Interviewer: The target is UPF0250 protein COB30_24000 from an Ectothiorhodospiraceae bacterium.

Target sequence: MSTDDTDNNGKNNGINNGNNGDRATNRNHSDDLESVIKYPCEFPVKAMGKNDAQLEAAVLDIIHRHAPGLKEGAIKTRPSSNGKYLSITITITAQNRAQLDAIYQELTDCERVLMAL

Starting nanobody, numbered sequentially like the target: QVQLQESGGGLVQAGGSLRLSCAASGSISSIDYMGWYRQAPGKEREFVAGIKSRRGTNYADSVKGRFTISRDNAKNTVYLQMNSLKPEDTAVYYCAVLRVEEDEEDGDYYFAGDYWGQGTQVTVSS

Every structure and effect on binding here comes from computer prediction, not measurement.

The first variant changes the binder's serine 53 to leucine in CDR2 and aspartate 114 to asparagine in CDR3. Is predicted binding tightened or loosened?

Designer: The starting design has no reliable pose, so neither old residue has known contacts. Binding is predicted to loosen. The variant cannot be placed reliably either, leaving no contacts to explain why, and we keep the starting design.

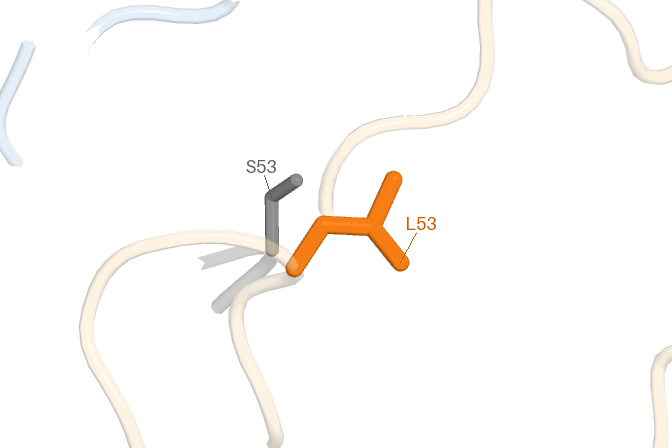
Serine 53 to leucine, with no target residue near enough to draw; in the close-ups, old side chains are gray, new ones orange and target residues blue. Dashes in these pictures mark polar contacts in a single prediction; only those that persist from model to model count as bonds in the text.

Interviewer: Would arginine 55 to aspartate, in CDR2, be expected to raise or lower binding?

Designer: Neither, most likely. Reversing the charge still yields no dependable pose, and the starting design stays.

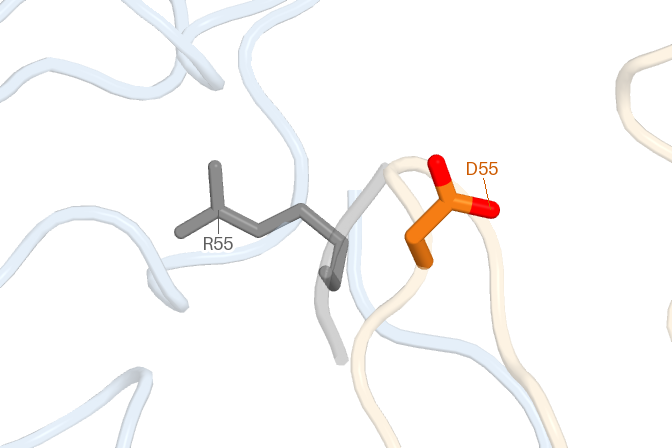
Arginine 55 to aspartate, with no target residue close enough to show.

Interviewer: After serine 53 to glycine alone, does the binder attach better?

Designer: Yes, it is predicted to, and this becomes the best design so far. A credible pose appears, although Gly53 only grazes the target's Met115. Losing the side chain may give CDR2 room, or let its backbone bend more favorably.

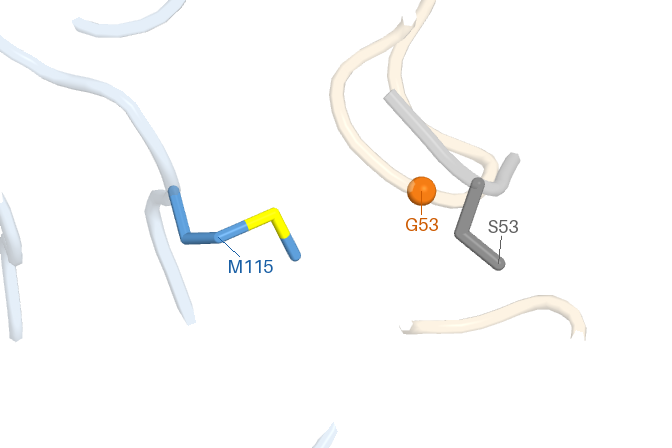
Serine 53 to glycine, with the target's Met115.

Interviewer: The binder's Tyr109, in CDR3, rests against the target's Ile15 and Leu117, and has a backbone hydrogen bond with Ser87. Is tyrosine 109 to proline likely to make it stickier?

Designer: No, likely unchanged. Proline keeps Leu117 and the backbone bond, trading Ile15 for Lys46, so the aromatic ring seems dispensable. We keep tyrosine for now.

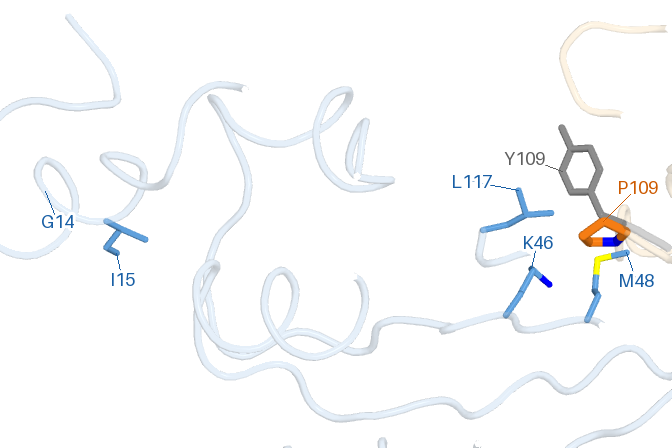
Tyrosine 109 to proline, with the target's Ile15, Lys46, Met48 and Leu117.

Interviewer: Next, tyrosine 109 to proline returns with asparagine 58 to arginine in CDR2 and aspartate 103 to tyrosine in CDR3. Asn58 lies against the target's Asp109 and hydrogen-bonds to its backbone; Asp103 forms a salt bridge with the target's Arg78. Would these tighten or loosen the grip?

Designer: Tighten it, the prediction says, and all three carry forward. Arg58 keeps the Asp109 contacts and adds a salt bridge to the target's Glu111. Tyr103 lies against Arg78, which now pairs with the binder's Glu105, while Pro109 also reaches the target's Met48. The added charge pairing may help, but no single replacement can take the credit.

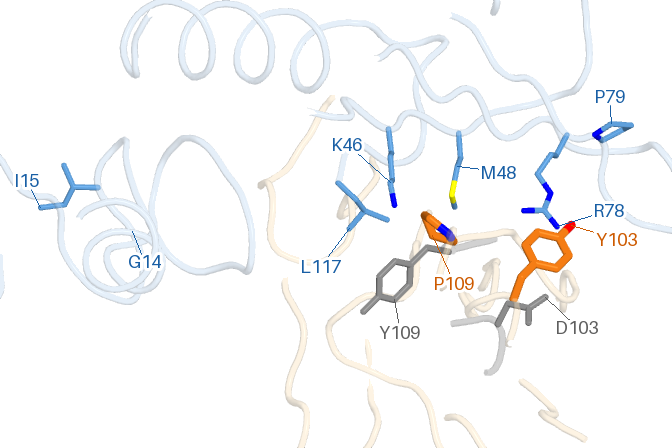
Tyrosine 109 to proline and aspartate 103 to tyrosine, with the target's Lys46, Met48, Arg78 and Leu117.

Interviewer: Pro109 now nestles against the target's Lys46, Met48 and Leu117, with the backbone bond to Ser87. With proline 109 to isoleucine, is modelled binding tightened or loosened?

Designer: Greatly loosened, by the look of the prediction, and no reliable pose remains. Since tyrosine and proline both fit, hydrophobicity alone seems insufficient. Isoleucine branches right beside the backbone and may disturb the loop there. Proline stays.

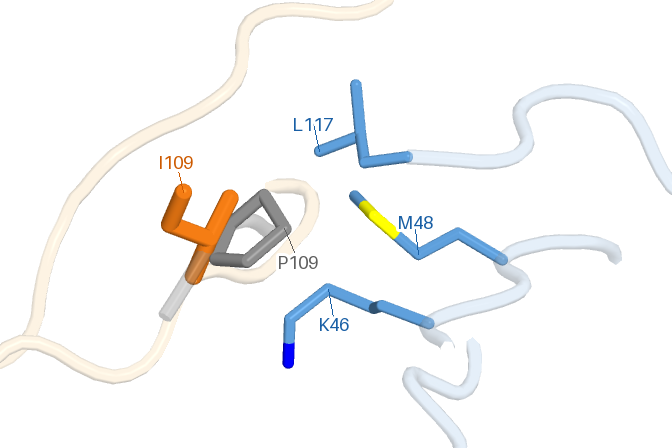
Proline 109 to isoleucine, with the target's Lys46, Met48 and Leu117.

Interviewer: Now, in CDR3, tyrosine 103 to valine, aspartate 108 to glutamate and aspartate 114 to valine. Tyr103 leans on the target's Arg78. Asp108 forms salt bridges with Lys46, Lys76 and Arg78, while Asp114 pairs with Lys84 and both touches and hydrogen-bonds to Tyr85. Would these be expected to raise or lower binding?

Designer: They are predicted to lower it sharply, so none is kept. In a different pose, Val103 still meets Arg78 and Val114 meets Tyr85, but Glu108 merely brushes Lys76. Losing the salt bridges is a plausible cause, though the replacements cannot be judged separately.

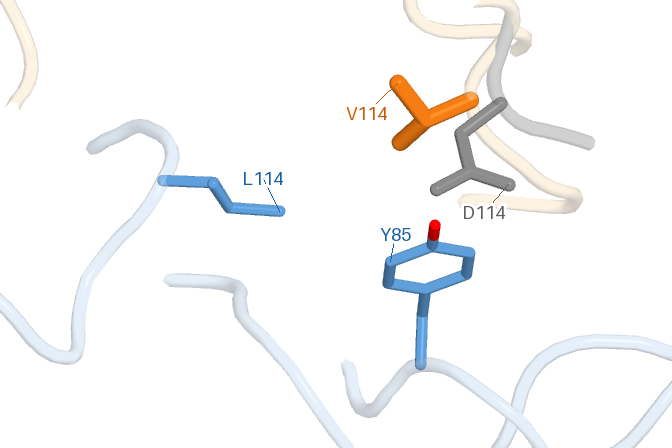
Aspartate 114 to valine, with the target's Tyr85 and Leu114.

Interviewer: The binder's Lys52, in CDR2, touches the target's Leu114 and hydrogen-bonds to the backbone of Thr108, Cys110 and Val113. After lysine 52 to methionine, does it attach better?

Designer: Yes, in the prediction, and methionine is adopted. Met52 gives up those bonds and settles against Thr108 and Leu114. The pose shifts: the binder's Asp108 gains a hydrogen bond to the target's Thr89, and Arg58 loses its bond to the target's Asp109. An uncharged side chain may suit this greasy patch, since burying a charge is costly.

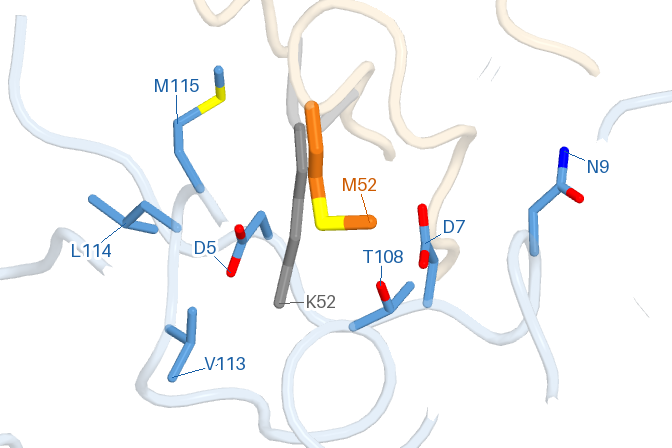
Lysine 52 to methionine, with target residues including Thr108, Val113, Leu114 and Met115.

Interviewer: Starting from those Thr108 and Leu114 contacts, is methionine 52 to tyrosine likely to make the binder stickier?

Designer: Yes, it is predicted to be stickier, giving a new best design so far. Tyr52 lies against the target's Met115 and hydrogen-bonds to the backbone of Ala116. With another shift in pose, the binder's Arg58 reaches the target's Leu114, and its Asp61 makes a backbone hydrogen bond with Glu111. Tyrosine probably suits this strand by combining a broad nonpolar face with a polar tip.

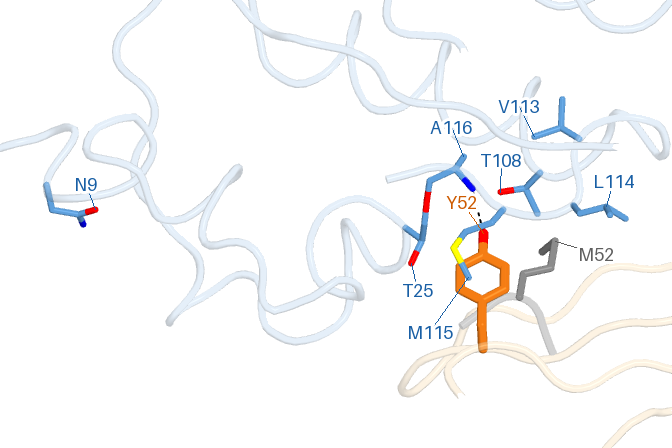
Methionine 52 to tyrosine, with target residues including Thr108, Leu114, Met115 and Ala116.

Interviewer: Then tyrosine 33 to leucine in CDR1, with glycine 56 to asparagine in CDR2. Tyr33 touches the target's Leu114, and Gly56 has no lasting contact. Would they tighten or loosen the grip?

Designer: Tighten it, as modelled, and both are kept. Leu33 still meets Leu114, and Asn56 skims the target's Ala24 and Thr25. The binder's Arg58 now presses on the target's Thr108 but loses a bond to the Cys110 backbone, and Asp61 settles against Glu111. The fit may be snugger, but either replacement could be responsible.

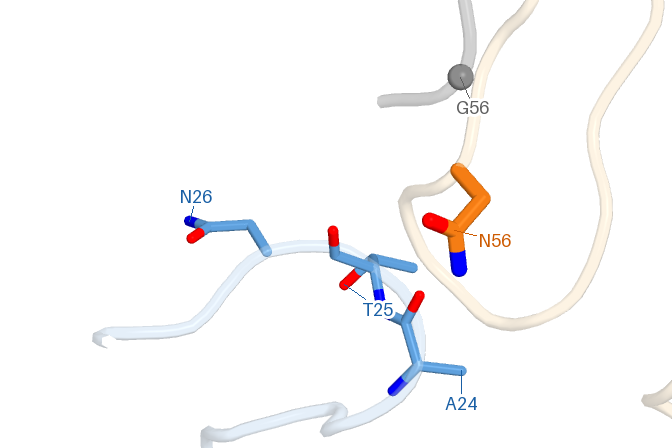
Glycine 56 to asparagine, with the target's Ala24, Thr25 and Asn26.

Interviewer: What about tyrosine 59 to histidine in CDR2, plus tyrosine 103 to asparagine and aspartate 106 to methionine in CDR3? Tyr59 just brushes the target's Glu111, Tyr103 rests on Arg78, and Asp106 forms salt bridges with Lys76 and Arg78. Tightened or loosened?

Designer: Predicted binding is much looser, with no trustworthy pose, so all are dropped. Removing an acid and an aromatic ring from beside that basic patch could explain it, though their shares are unknown.

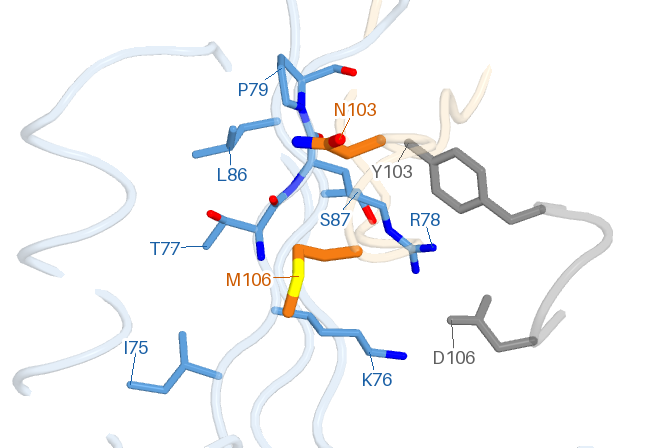
Aspartate 106 to methionine and tyrosine 103 to asparagine, with target residues including Lys76, Arg78 and Pro79.

Interviewer: Would arginine 58 to asparagine, with glycine 113 to serine in CDR3, be expected to raise or lower binding? Arg58 hydrogen-bonds to the target's Thr108 and lies against it and Leu114; Gly113 makes no persistent contact.

Designer: They are predicted to lower it a great deal, and neither is kept. The pose changes, and neither new residue holds on to the target. Asparagine served in earlier designs but may be too short for the shifted interface, or serine may strain CDR3.

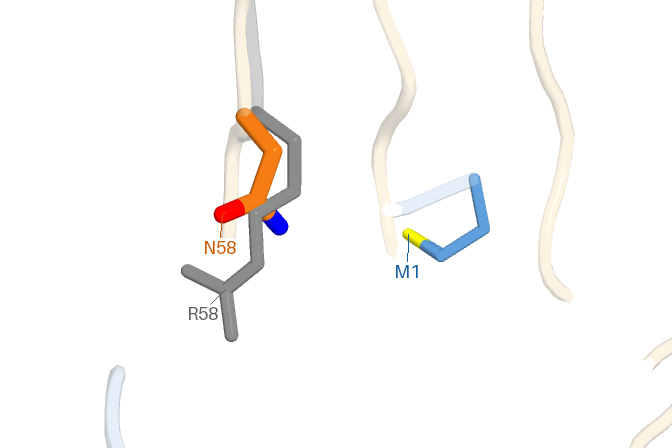
Arginine 58 to asparagine, with the target's Met1.

Interviewer: Tyr103 still rests on the target's Arg78. After tyrosine 103 to phenylalanine alone, does the binder attach better?

Designer: No, it is predicted to attach far less well, and its pose becomes uncertain. Only a hydroxyl is removed, and no hydrogen bond from it to the target is seen, so the contacts don't explain this. Tyrosine stays.

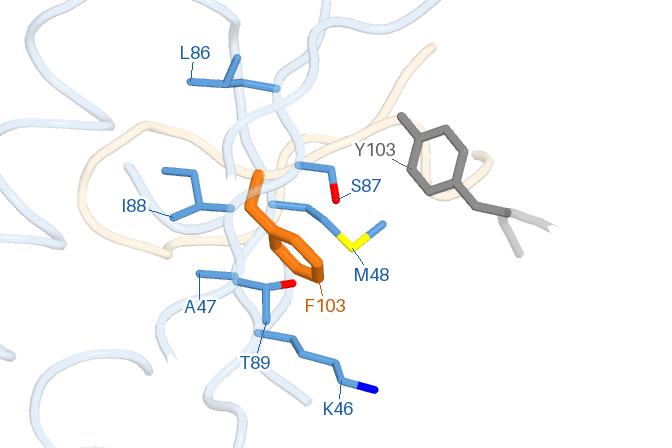
Tyrosine 103 to phenylalanine, with target residues including Lys46, Met48, Ser87 and Thr89.

Interviewer: Ile31, in CDR1, lightly touches the target's Met115. Is isoleucine 31 to serine likely to make the binder stickier?

Designer: No, likely unchanged. Serine touches Met115 just as lightly, suggesting a peripheral position. The binder's Arg58 gains a hydrogen bond to the target's Thr108 backbone without evident benefit, and we keep isoleucine.

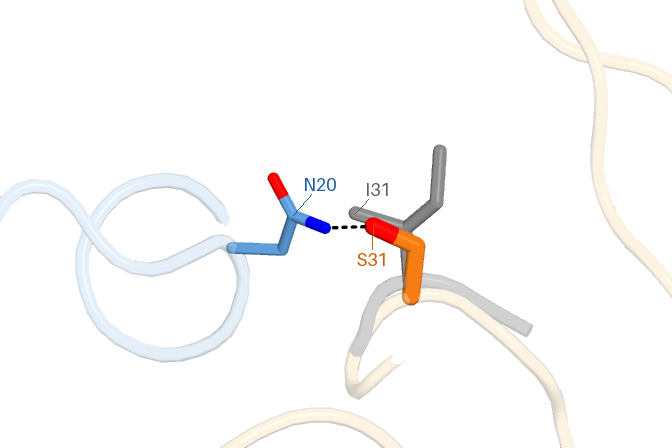
Isoleucine 31 to serine, with the target's Asn20.

Interviewer: Phe111, in CDR3, sits among the target's Met48, Tyr85, Leu114 and Met115. Would phenylalanine 111 to lysine tighten or loosen the grip?

Designer: Loosen it severely, by the prediction, leaving no credible pose. Lysine probably puts a charge into a hydrophobic hollow without filling it as the ring does. Phenylalanine stays.

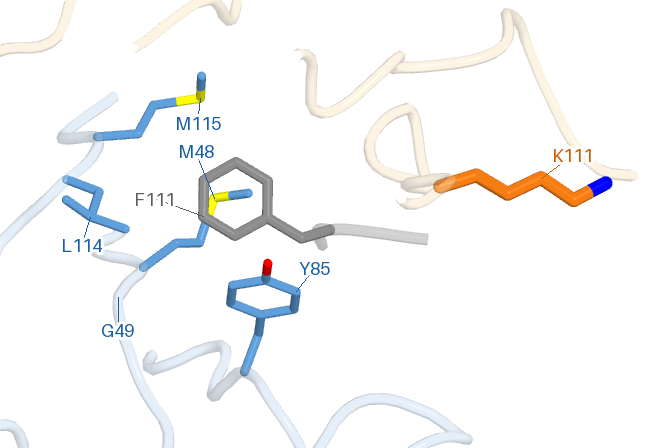
Phenylalanine 111 to lysine, with the target's Met48, Gly49, Tyr85, Leu114 and Met115.

Interviewer: Tyr110, also in CDR3, only grazes the target's Met48 and Ser87. With tyrosine 110 to phenylalanine, is predicted binding tightened or loosened?

Designer: Loosened a great deal, as computed, again without a reliable pose, so tyrosine stays. Such faint contacts don't account for that. The hydroxyl might support the loop's own shape, but that is a guess.

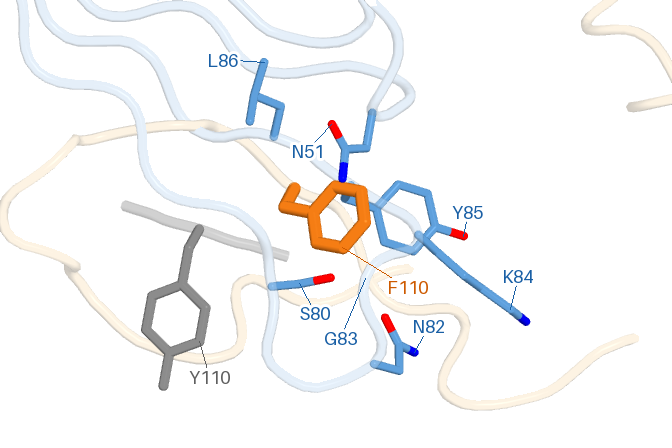
Tyrosine 110 to phenylalanine, with target residues including Ser80, Lys84, Tyr85 and Leu86.

Interviewer: Which design comes out best overall?

Designer: The one carrying Leu33, Tyr52, Gly53, Asn56, Arg58, Tyr103 and Pro109. It is predicted to bind far better than the start, with a confidently modelled interface.

Its sequence is: QVQLQESGGGLVQAGGSLRLSCAASGSISSIDLMGWYRQAPGKEREFVAGIYGRRNTRYADSVKGRFTISRDNAKNTVYLQMNSLKPEDTAVYYCAVLRVEEYEEDGDPYFAGDYWGQGTQVTVSS

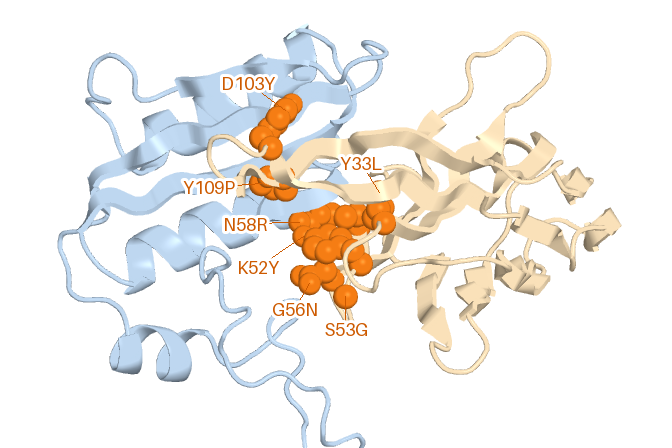
The final complex, with the target pale blue, the binder pale orange and side chains that differ from the start as orange spheres.

Interviewer: What does this target want from a binder?

Designer: The predictions favor nonpolar cover for the target's strand residues Met48, Tyr85, Leu114, Met115 and Leu117. The binder supplies it through Phe111, Pro109 and Tyr52, supported by Leu33, Phe47, Leu98 and Val100. Tyr52 and Pro109 add hydrogen bonds, and the long Arg58 reaches the target's Thr108.

They also favor acids facing the target's basic residues: the binder's Asp106 at Lys76 and Arg78, Asp108 at those and Lys46, and Asp114 at Lys84, although these aspartates are only ever replaced alongside other residues.

Within the binder, they favor glycine at 53 and tyrosine at 103 and 110. They argue against lysine at 52 or 111, isoleucine at 109, and phenylalanine in place of either of those CDR3 tyrosines.